# Designing a minibinder against NIP7

The target is the 60S ribosome subunit biogenesis protein NIP7.

Target sequence: MRELTESETRVLFEKLSKYIGRNITDLIDRPDEPFCFRLQKDRVYYVSEKLAKLASNVSRDNLLSLGVCMGKFTKSGKFNLHITALDILAQYALWLKPSGEMSYLYGNHVLKAHIQKMSEDCPQHQGVIICSANDQPMGFAVSARAAVECKTLEPTAIVGYHQADLGEYLRGEETLA

Starting binder: MSKLSEEERLQGIARESKSGLSFLIFPDDEEAGLLITSEGVIKFKDMTEEQKEEFRKLYKELQ

Backbone model:
């Protein structure tokens, strides 16, 4: 694992702030112990500074998964979140009706007709966690409209742009077999 | 015409100063700003006065 460059940190933090805004500093200044971000290949891990230093000193590849995988950089230099980051980024949410769950898991955007409920204060263009009707986290999206605006939209209007989902992750695991 | 939406003001916006300093700017909260370096992230309160001056120029442009 290595430290992120300035450019890599900038791209990462811009993406994370879409979900948790100014609370991003709470990831760095934890009350329990200092945490940091480290890069292994194209994947970013959120890990304690203590474990990051131990891994560096031991020089063992087997220690590379000691933190939470936040996602990966693309070839174009953008950053894609992975489902493993859901709990860290859960500030705003949109809950799907059962009828909308499969559509979302197959990569489709969230429609007005799919909303069971949404965080009341969710602004437009906000990173949100997508949850099932049974309150199970399913993925990431970006709000297309503010929550207050969604109340008056037609059923076919897009209210959330799909970003990543649990089904996408699971299908990837199956292809590795 | 080119003003940020209210929603964009709630999110961090990455900008680079003329001298090459990288900042993450929250348009509605100057003191939430971050200086991003190769060695770590520096909070607004911990920036030097010279760094704050460069930050404030970019912050003003987003208003």
């Amino acid at each position: 694992m290595r430290e992120l460059t300035e450019s890599e940190t900038r791209v990462l933090f811009e993406k994370l702030s879409k979900y948790i805004g100014r609370n991003i500093t709470d990831l760095i200044d934890r009350p329990d112990e200092p945490f940091c971000f480290r890069l292994q290949k194209d994947r970013v891990y959120y890990v304690s500074e203590k474990l990051a230093k131990l891994a560096s000193n031991v020089s063992r590849d087997n220690l590379l998964s000691l933190g939470v995988c936040m996602g990966k950089f693309t070839k174009s230099g953008k950053f894609n979140l992975h489902i493993t980051a859901l709990d860290i980024l859960a500030q705003y949410a949109l809950w799907l009706k059962p009828s909308g769950e499969m559509s979302y898991l197959y990569g489709n955007h969230v429609l007005k007709a799919h909303i069971q409920k949404m965080s009341e204060d969710c602004p437009q263009h906000q990173g949100v966690i997508i949850c099932s009707a049974n309150d199970q986290p399913m993925g990431f999206a970006v709000s297309a409209r503010a929550a207050v605006e969604c109340k008056t939209l037609e059923p076919t209007a897009i209210v959330g742009y799909h970003q990543a989902d649990l089904g996408e992750y699971l299908r990837g695991e199956e292809t590795l077999a | 015409m080119s003003k940020l939406s209210e929603e964009e003001r709630l999110q961090g916006i990455a900008r680079e100063s003329k001298s090459g300093l990288s900042f993450l700017i929250f348009p509605d909260d100057e003191e939430a700003g971050l200086l991003i370096t190769s060695e770590g992230v520096i909070k607004f309160k911990d920036m030097t006065e010279e760094q704050k001056e460069e930050f404030r120029k970019l912050y003003k442009e987003l208003q």

All structures and binding outcomes described here come from computation, and none has been measured.

## The end of the first helix

Step 1 is Q11F/G12A. Binder Gln11 hydrogen-bonds to target Lys18 and the His125 backbone, while the backbone of binder Gly12 bonds to target Ser17. The pair is predicted to impair binding, and the starting design remains the baseline. The variant has no reliable modelled pose. Phenylalanine cannot replace the amide's hydrogen bonds, and alanine may restrict the loop, so either swap could be responsible.

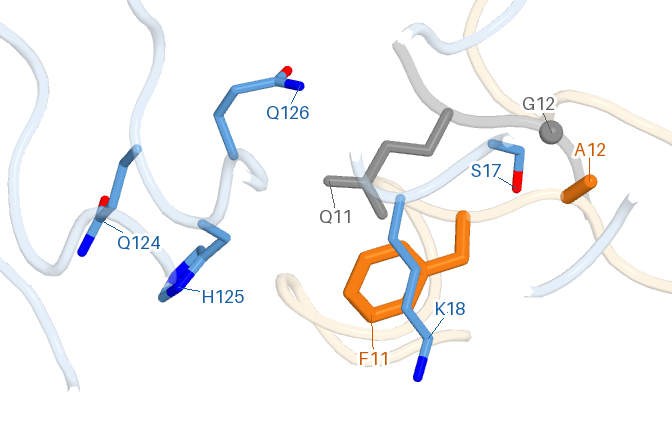
Q11F/G12A near target Ser17, Lys18 and His125, with old side chains in gray, new ones in orange and target residues in blue. Dashes in these pictures mark polar contacts in a single prediction; the text goes by what most predictions agree on, which may be fewer bonds.

## The sheet and its adjoining loops

Step 2, I36K, replaces an isoleucine on the binder's third strand that rests against target Glu6, Thr9 and Arg10. Predicted binding is far weaker, and the swap is dropped. No dependable pose emerges. Although lysine could in principle pair with Glu6, it probably packs less well and brings positive charge close to Arg10.

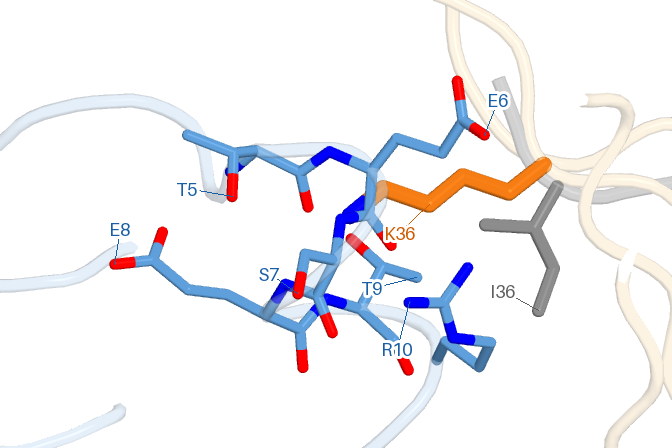
I36K laid onto the earlier pose, beside target Glu6, Thr9 and Arg10.

Step 3, D29A, changes a binder loop aspartate that forms a salt bridge with target Arg22. This is predicted to be highly deleterious, so Asp29 stays. The binder can no longer be placed with confidence. Alanine has no charge to offer the arginine, which suggests that the salt bridge helps anchor this loop.

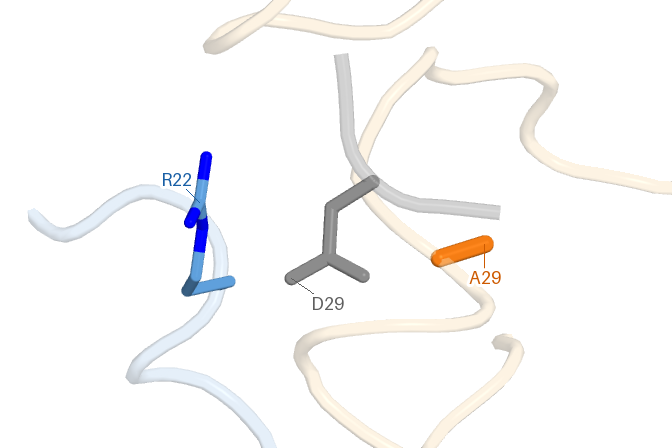
D29A laid onto the earlier pose, beside target Arg22.

Step 4 combines E16W/I36A. Binder Glu16 only grazes target Arg10, whereas Ile36 lies against target Glu6, Thr9 and Arg10. The variant is predicted to bind much more weakly and is set aside. Its pose is uncertain. Alanine may leave a gap where isoleucine sat, but the bulky tryptophan could also interfere.

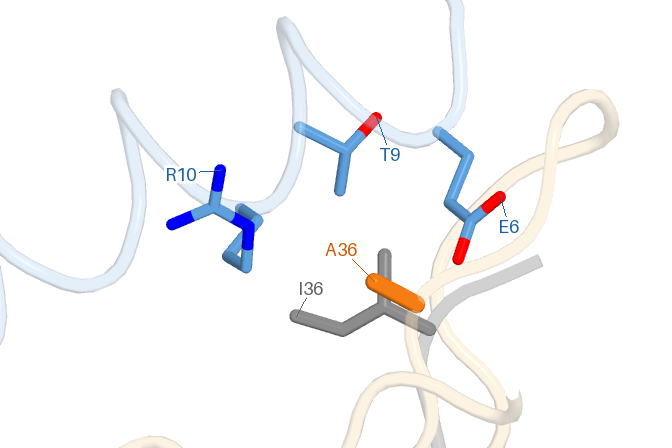
I36A with target Glu6, Thr9 and Arg10.

Step 5 is A14T, on the binder's first strand. Ala14 touches target Arg10 and hydrogen-bonds through its backbone to target Glu14. The swap is predicted to improve binding greatly, and it becomes the baseline.

Thr14 keeps the Arg10 contact and now bonds to Glu14 through its side chain. Threonine also favors strands, so it probably suits both the fold and the target surface. Elsewhere, binder Glu7 leaves target Gln124 for a salt bridge with Lys18 and a hydrogen bond to His125. The bond to target Ser17 passes from the backbone of binder Gly12 to that of Gln11, and binder Ser22 loses its bond to target Glu6.

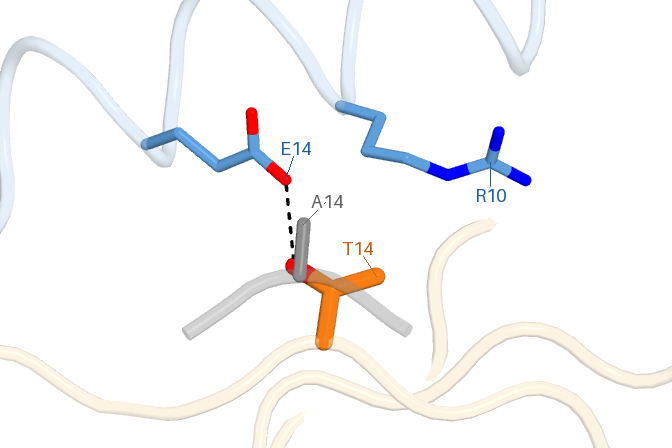
A14T with target Arg10 and Glu14.

Step 6 is L10S/F26H. Binder Leu10, in the first helix, meets target Pro123, and loop residue Phe26 lies against target Gly21 and Arg22. Together the swaps are predicted to be very damaging, and neither is kept. No clear pose is found. Both make a hydrophobic contact more polar, a plausible cost that cannot be divided between them.

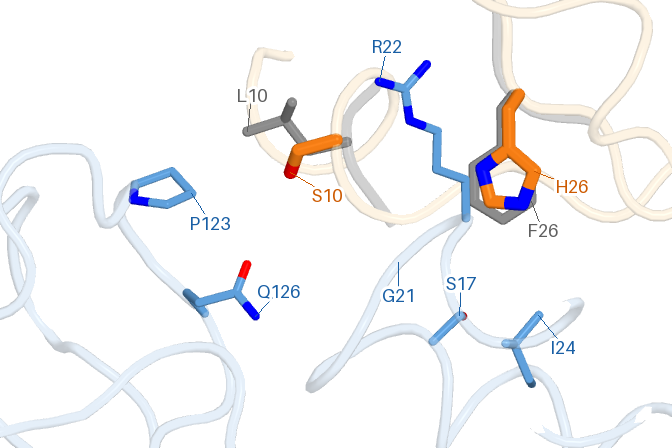
L10S/F26H near target Gly21, Arg22 and Pro123.

Step 7 is I36L/K45R. Binder Ile36 contacts target Glu6, Thr9 and Arg10, and binder Lys45 forms a salt bridge with target Asp29. The pair is predicted to be neutral, leaving the baseline unchanged. Leu36 gives up Glu6 but retains Thr9 and Arg10, while Arg45 preserves the salt bridge. Conserving hydrophobic size at one position and charge at the other appears sufficient.

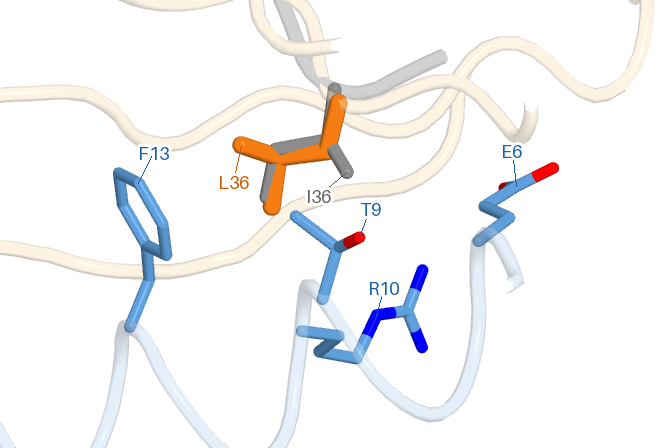
I36L with target Glu6, Thr9, Arg10 and Phe13.

Step 8 is L24I/K43F. Binder Leu24 sits against target Phe13, and binder Lys43 pairs with target Asp29. Predicted binding is much weaker, so both originals stay. Ile24 now hardly reaches Phe13. Phe43 touches target Thr25, Ile28 and Asp29, but the salt bridge is gone, and binder Val41 loses target Ile28. The ring's new contacts apparently fail to offset the combined losses.

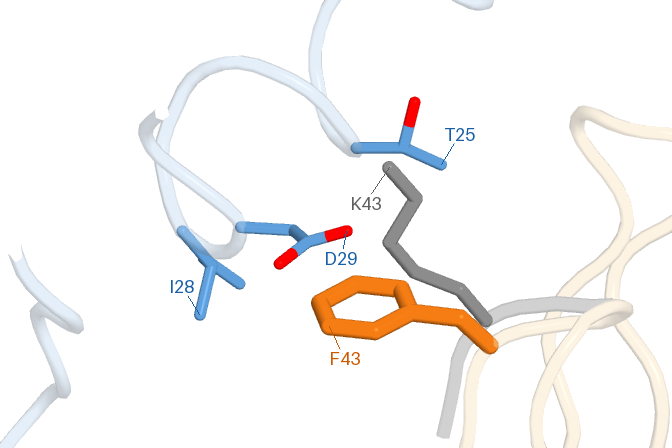
K43F with target Thr25, Ile28 and Asp29.

Step 9, F26Q/A32S, alters binder loop residues that both touch target Arg22, with Phe26 also covering Gly21. The variant is predicted to bind far more weakly and is discarded. Its position on the target is unresolved. An arginine's long side chain offers a surface for nonpolar packing, which these more polar replacements may use poorly.

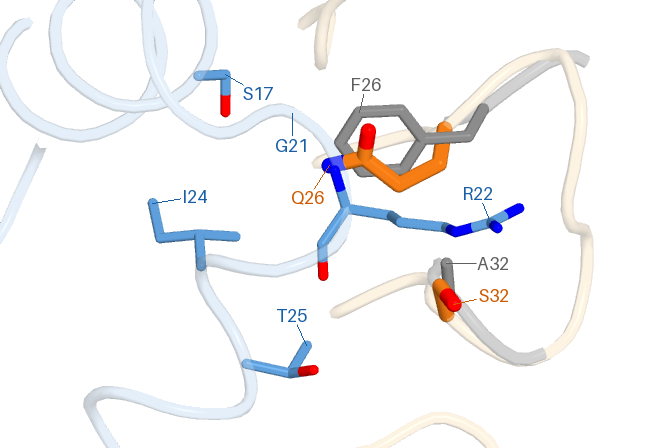
F26Q/A32S near target Gly21 and Arg22.

Step 10 is T14S. Binder Thr14 leans on target Arg10 and hydrogen-bonds to target Glu14. Serine is predicted to impair binding, so threonine is retained. Ser14 still bonds to Glu14 but loses Arg10, and binder Glu7 loses its links to target Lys18 and His125. Threonine's methyl group therefore seems to matter alongside its hydroxyl, perhaps by helping to set the binder's orientation.

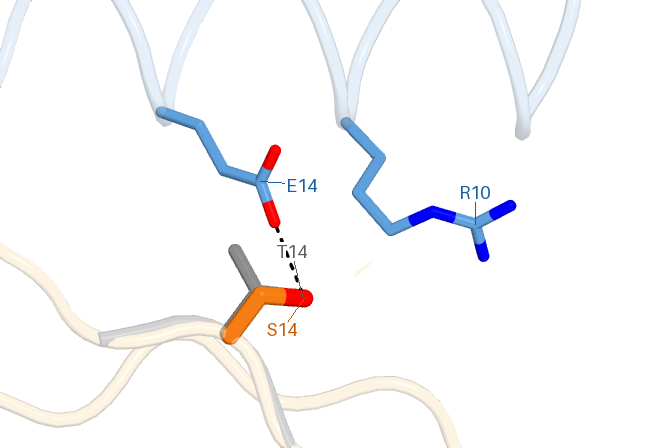
T14S with target Arg10 and Glu14, the old binder laid onto the new pose.

Step 11 is L34R/K43G. Binder Leu34 nestles among target Phe13, Thr25 and Ile28, and Lys43 makes its salt bridge to target Asp29. The combination is predicted to be strongly deleterious and is not carried forward. It yields no trustworthy pose. Arginine brings charge into a largely hydrophobic patch, while glycine removes a charge pair and may loosen the strand. Either could explain the result.

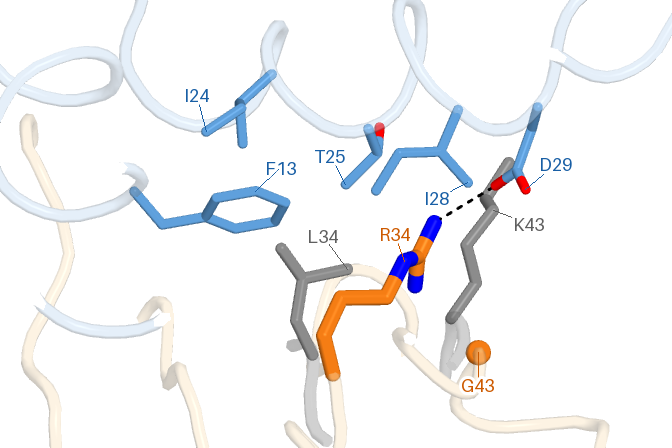
L34R/K43G near target Phe13, Thr25, Ile28 and Asp29.

## The Lys18 region and the central face

Step 12 is Q11N. Binder Gln11 touches target Ser17 and Lys18, bonding to Ser17 through its own backbone and to the His125 backbone through its side chain. The swap is predicted to be tolerated, with no clear gain, so the baseline stands. Asn11 bonds instead to target Gln126 and the Lys18 backbone, and also touches Gly21. The shorter amide seems to find comparable partners.

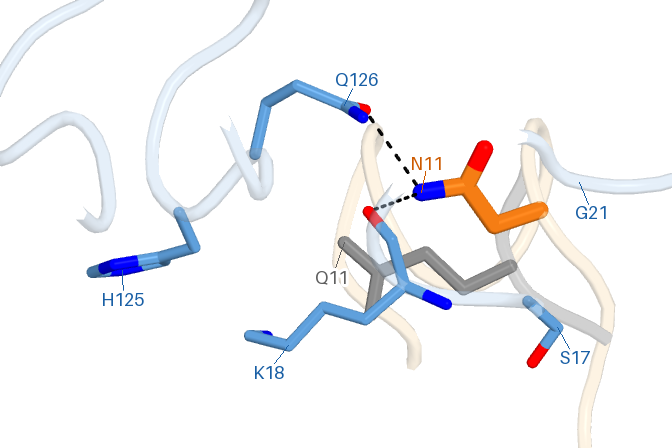
Q11N with target Ser17, Lys18, Gly21, His125 and Gln126.

Step 13, L34F, enlarges the binder residue that contacts target Phe13, Thr25 and Ile28. It is predicted to impair binding severely, and Leu34 stays. Phe34 keeps Phe13 and Thr25 but exchanges Ile28 for Ile24. The contacts alone do not explain so large a change, though a rigid ring may fit less well than leucine.

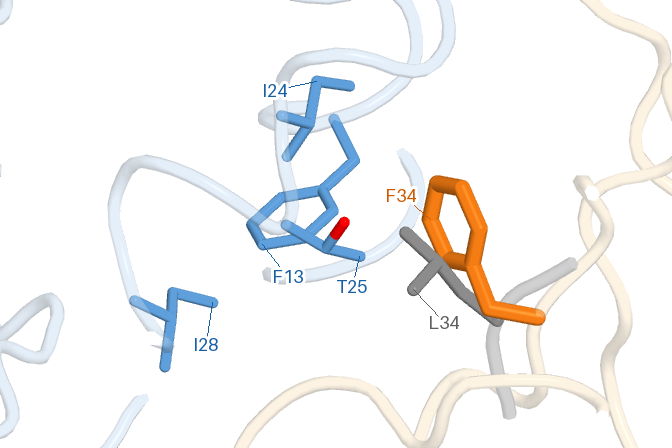
L34F with target Phe13, Ile24, Thr25 and Ile28.

Step 14 is S22T/Y59L. Binder Ser22, on the second strand, hydrogen-bonds to target Arg10, while Tyr59 in the second helix has no consistent target contact. The pair is predicted to be beneficial, and both swaps enter the baseline.

Thr22 bonds to target Glu6, and binder Thr14 gains a hydrogen bond to Arg10 and closer contact with Glu14. Leu59 makes no lasting contact either. The rearranged polar network is a plausible cause, but an effect of Leu59 on the fold cannot be excluded.

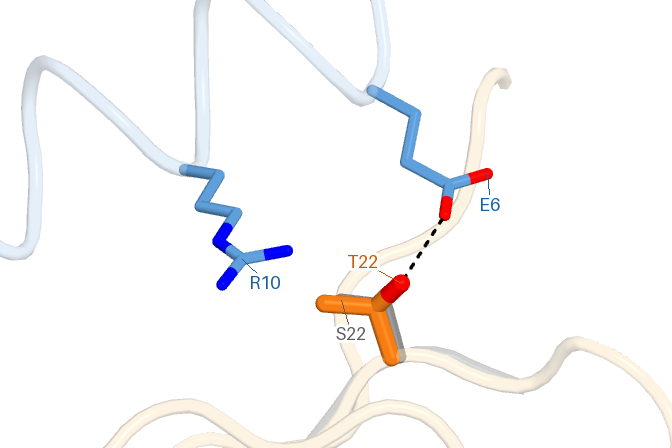
S22T with target Glu6 and Arg10.

Step 15 is Q11M/I36F. Binder Gln11 now hydrogen-bonds to target Lys18 as well as Ser17 and His125, and Ile36 still meets target Glu6, Thr9 and Arg10. Predicted binding is weaker, and the pair is dropped. Met11 keeps the backbone bond to Ser17 and touches Lys18 and Gln126, but loses the amide's bonds. Phe36 trades Glu6 for Phe13. Binder Glu7 also loses its salt bridge and Thr14 its bond to Arg10, so added hydrophobic contact seems to come at the expense of polar pairings.

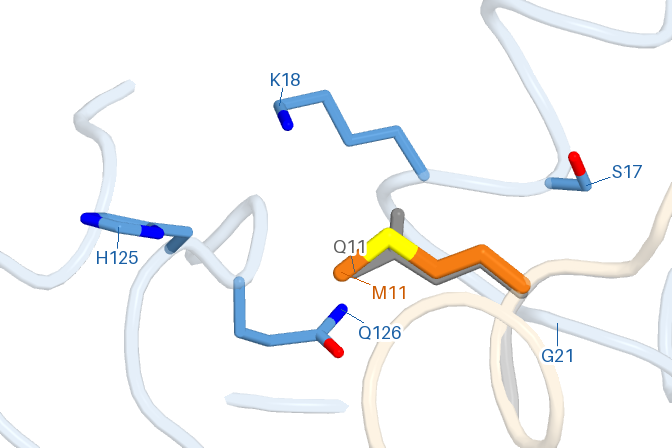
Q11M with target Ser17, Lys18, His125 and Gln126.

Step 16 is Q11L/T14N. Binder Gln11 bonds to target Ser17, Lys18 and His125, and Thr14 to target Arg10 and Glu14. The variant is predicted to bind much more weakly and is not adopted. No convincing pose results. Leucine lacks the amide, and asparagine lacks threonine's shape and strand preference, so both polar networks may be disturbed.

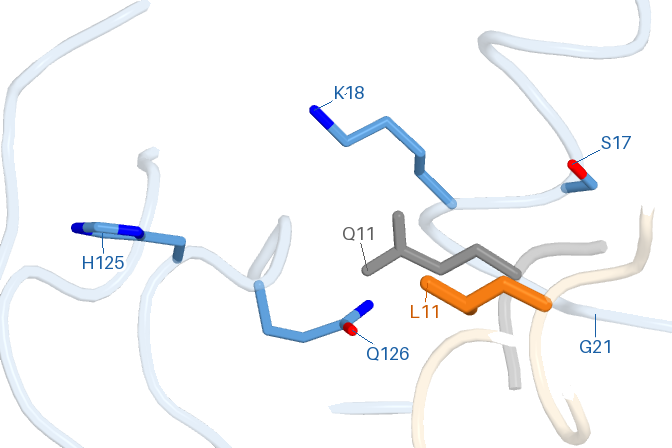
Q11L near target Ser17, Lys18 and His125.

Step 17, E6Q/E7M, removes negative charges from the binder's first helix. Its Glu6 only brushes target Pro123, while Glu7 pairs with target Lys18 and bonds to His125. The swaps are predicted to impair binding, so both glutamates remain. Gln6 has no stable contact, Met7 merely rests against His125, and binder Gln11 loses its bond to Lys18. Loss of the Glu7 interactions is the likelier cause, although it is not tested alone.

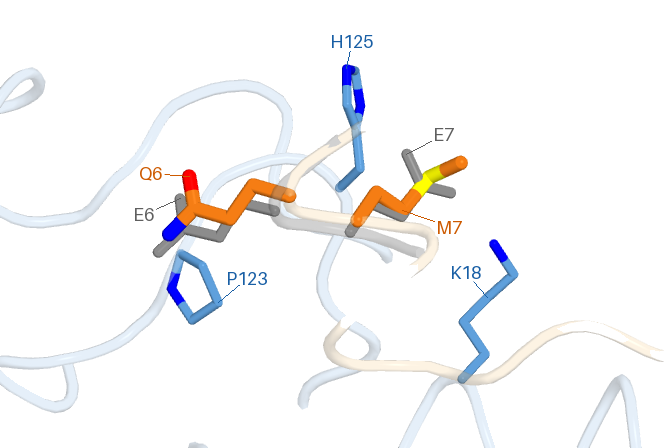
E6Q/E7M with target Lys18, Pro123 and His125.

Step 18, Q11E, puts a charge on the binder side chain that bonds to target Lys18 and the His125 backbone. It is predicted to be highly damaging, and Gln11 is kept. The pose becomes uncertain. Lys18 might seem an inviting partner, but binder Glu7 already pairs with it. Unlike glutamine or asparagine, glutamate cannot donate a side-chain hydrogen bond, which may be what this site needs.

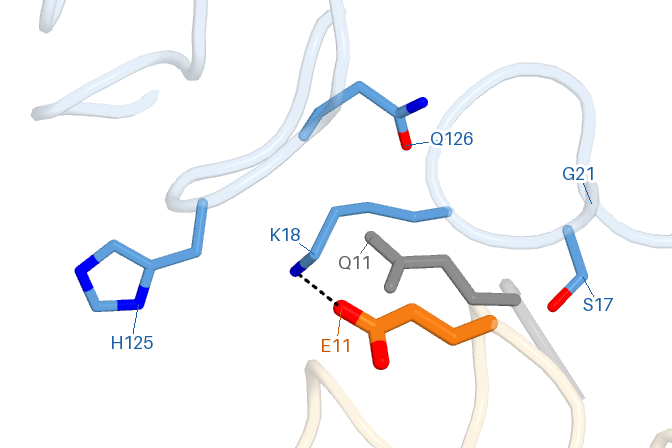
Q11E near target Ser17, Lys18 and His125.

Step 19 is T37S/V41H. Binder Thr37 makes only glancing contact with target Glu6, and Val41 lies against target Phe13 and Ile28. Predicted binding is far weaker, so the baseline holds. Ser37 skims target Thr5 and Glu6, and His41 keeps both of valine's partners, but binder Thr14 loses its hold on target Arg10. A polar ring may suit the hydrophobic patch poorly and shift the sheet, though the two swaps cannot be separated.

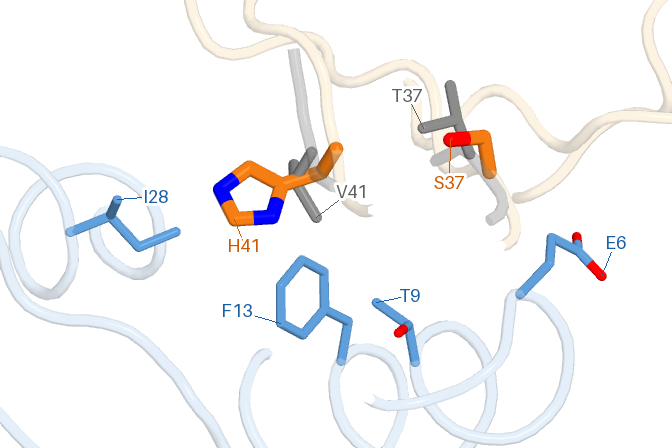
T37S/V41H with target Glu6, Thr9, Phe13 and Ile28.

## What NIP7 wants from a binder

The best design is the baseline from step 14, carrying A14T/S22T/Y59L. It has a confidently modelled interface and is predicted to bind much more tightly than the starting design.

Final binder: MSKLSEEERLQGITRESKSGLTFLIFPDDEEAGLLITSEGVIKFKDMTEEQKEEFRKLLKELQ

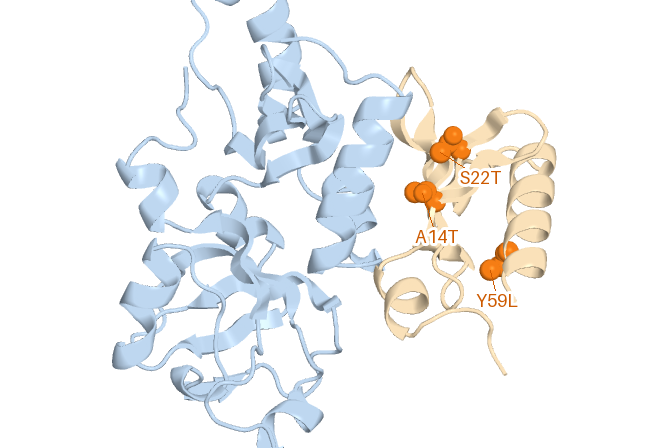
The final complex, with the target in pale blue, the binder in pale orange and side chains that differ from the start as orange spheres.

The predictions favor modest aliphatic side chains at the center: binder Leu24, Leu34 and Val41 around target Phe13, and isoleucine or leucine at binder position 36 against target Thr9 and Arg10. Beside these they favor binder Thr14, the clearest single gain, engaging target Arg10 and Glu14. Binder Thr22, facing target Glu6, is supported only together with Leu59.

Around the edge, the predictions favor matched charges, with binder Glu7 at target Lys18, binder Asp29 at target Arg22 and binder Lys43 at target Asp29. Binder position 11 does best with a neutral amide. Nonpolar contacts also appear useful from binder Leu10 to target Pro123, and from binder Phe26 and Ala32 to target Arg22. Of the edge positions, only 11 and 29 are tested by single swaps.

The predictions argue against rings or charges in the aliphatic center, against trimming Thr14 or removing salt bridges, and against an acidic or hydrophobic side chain at binder position 11.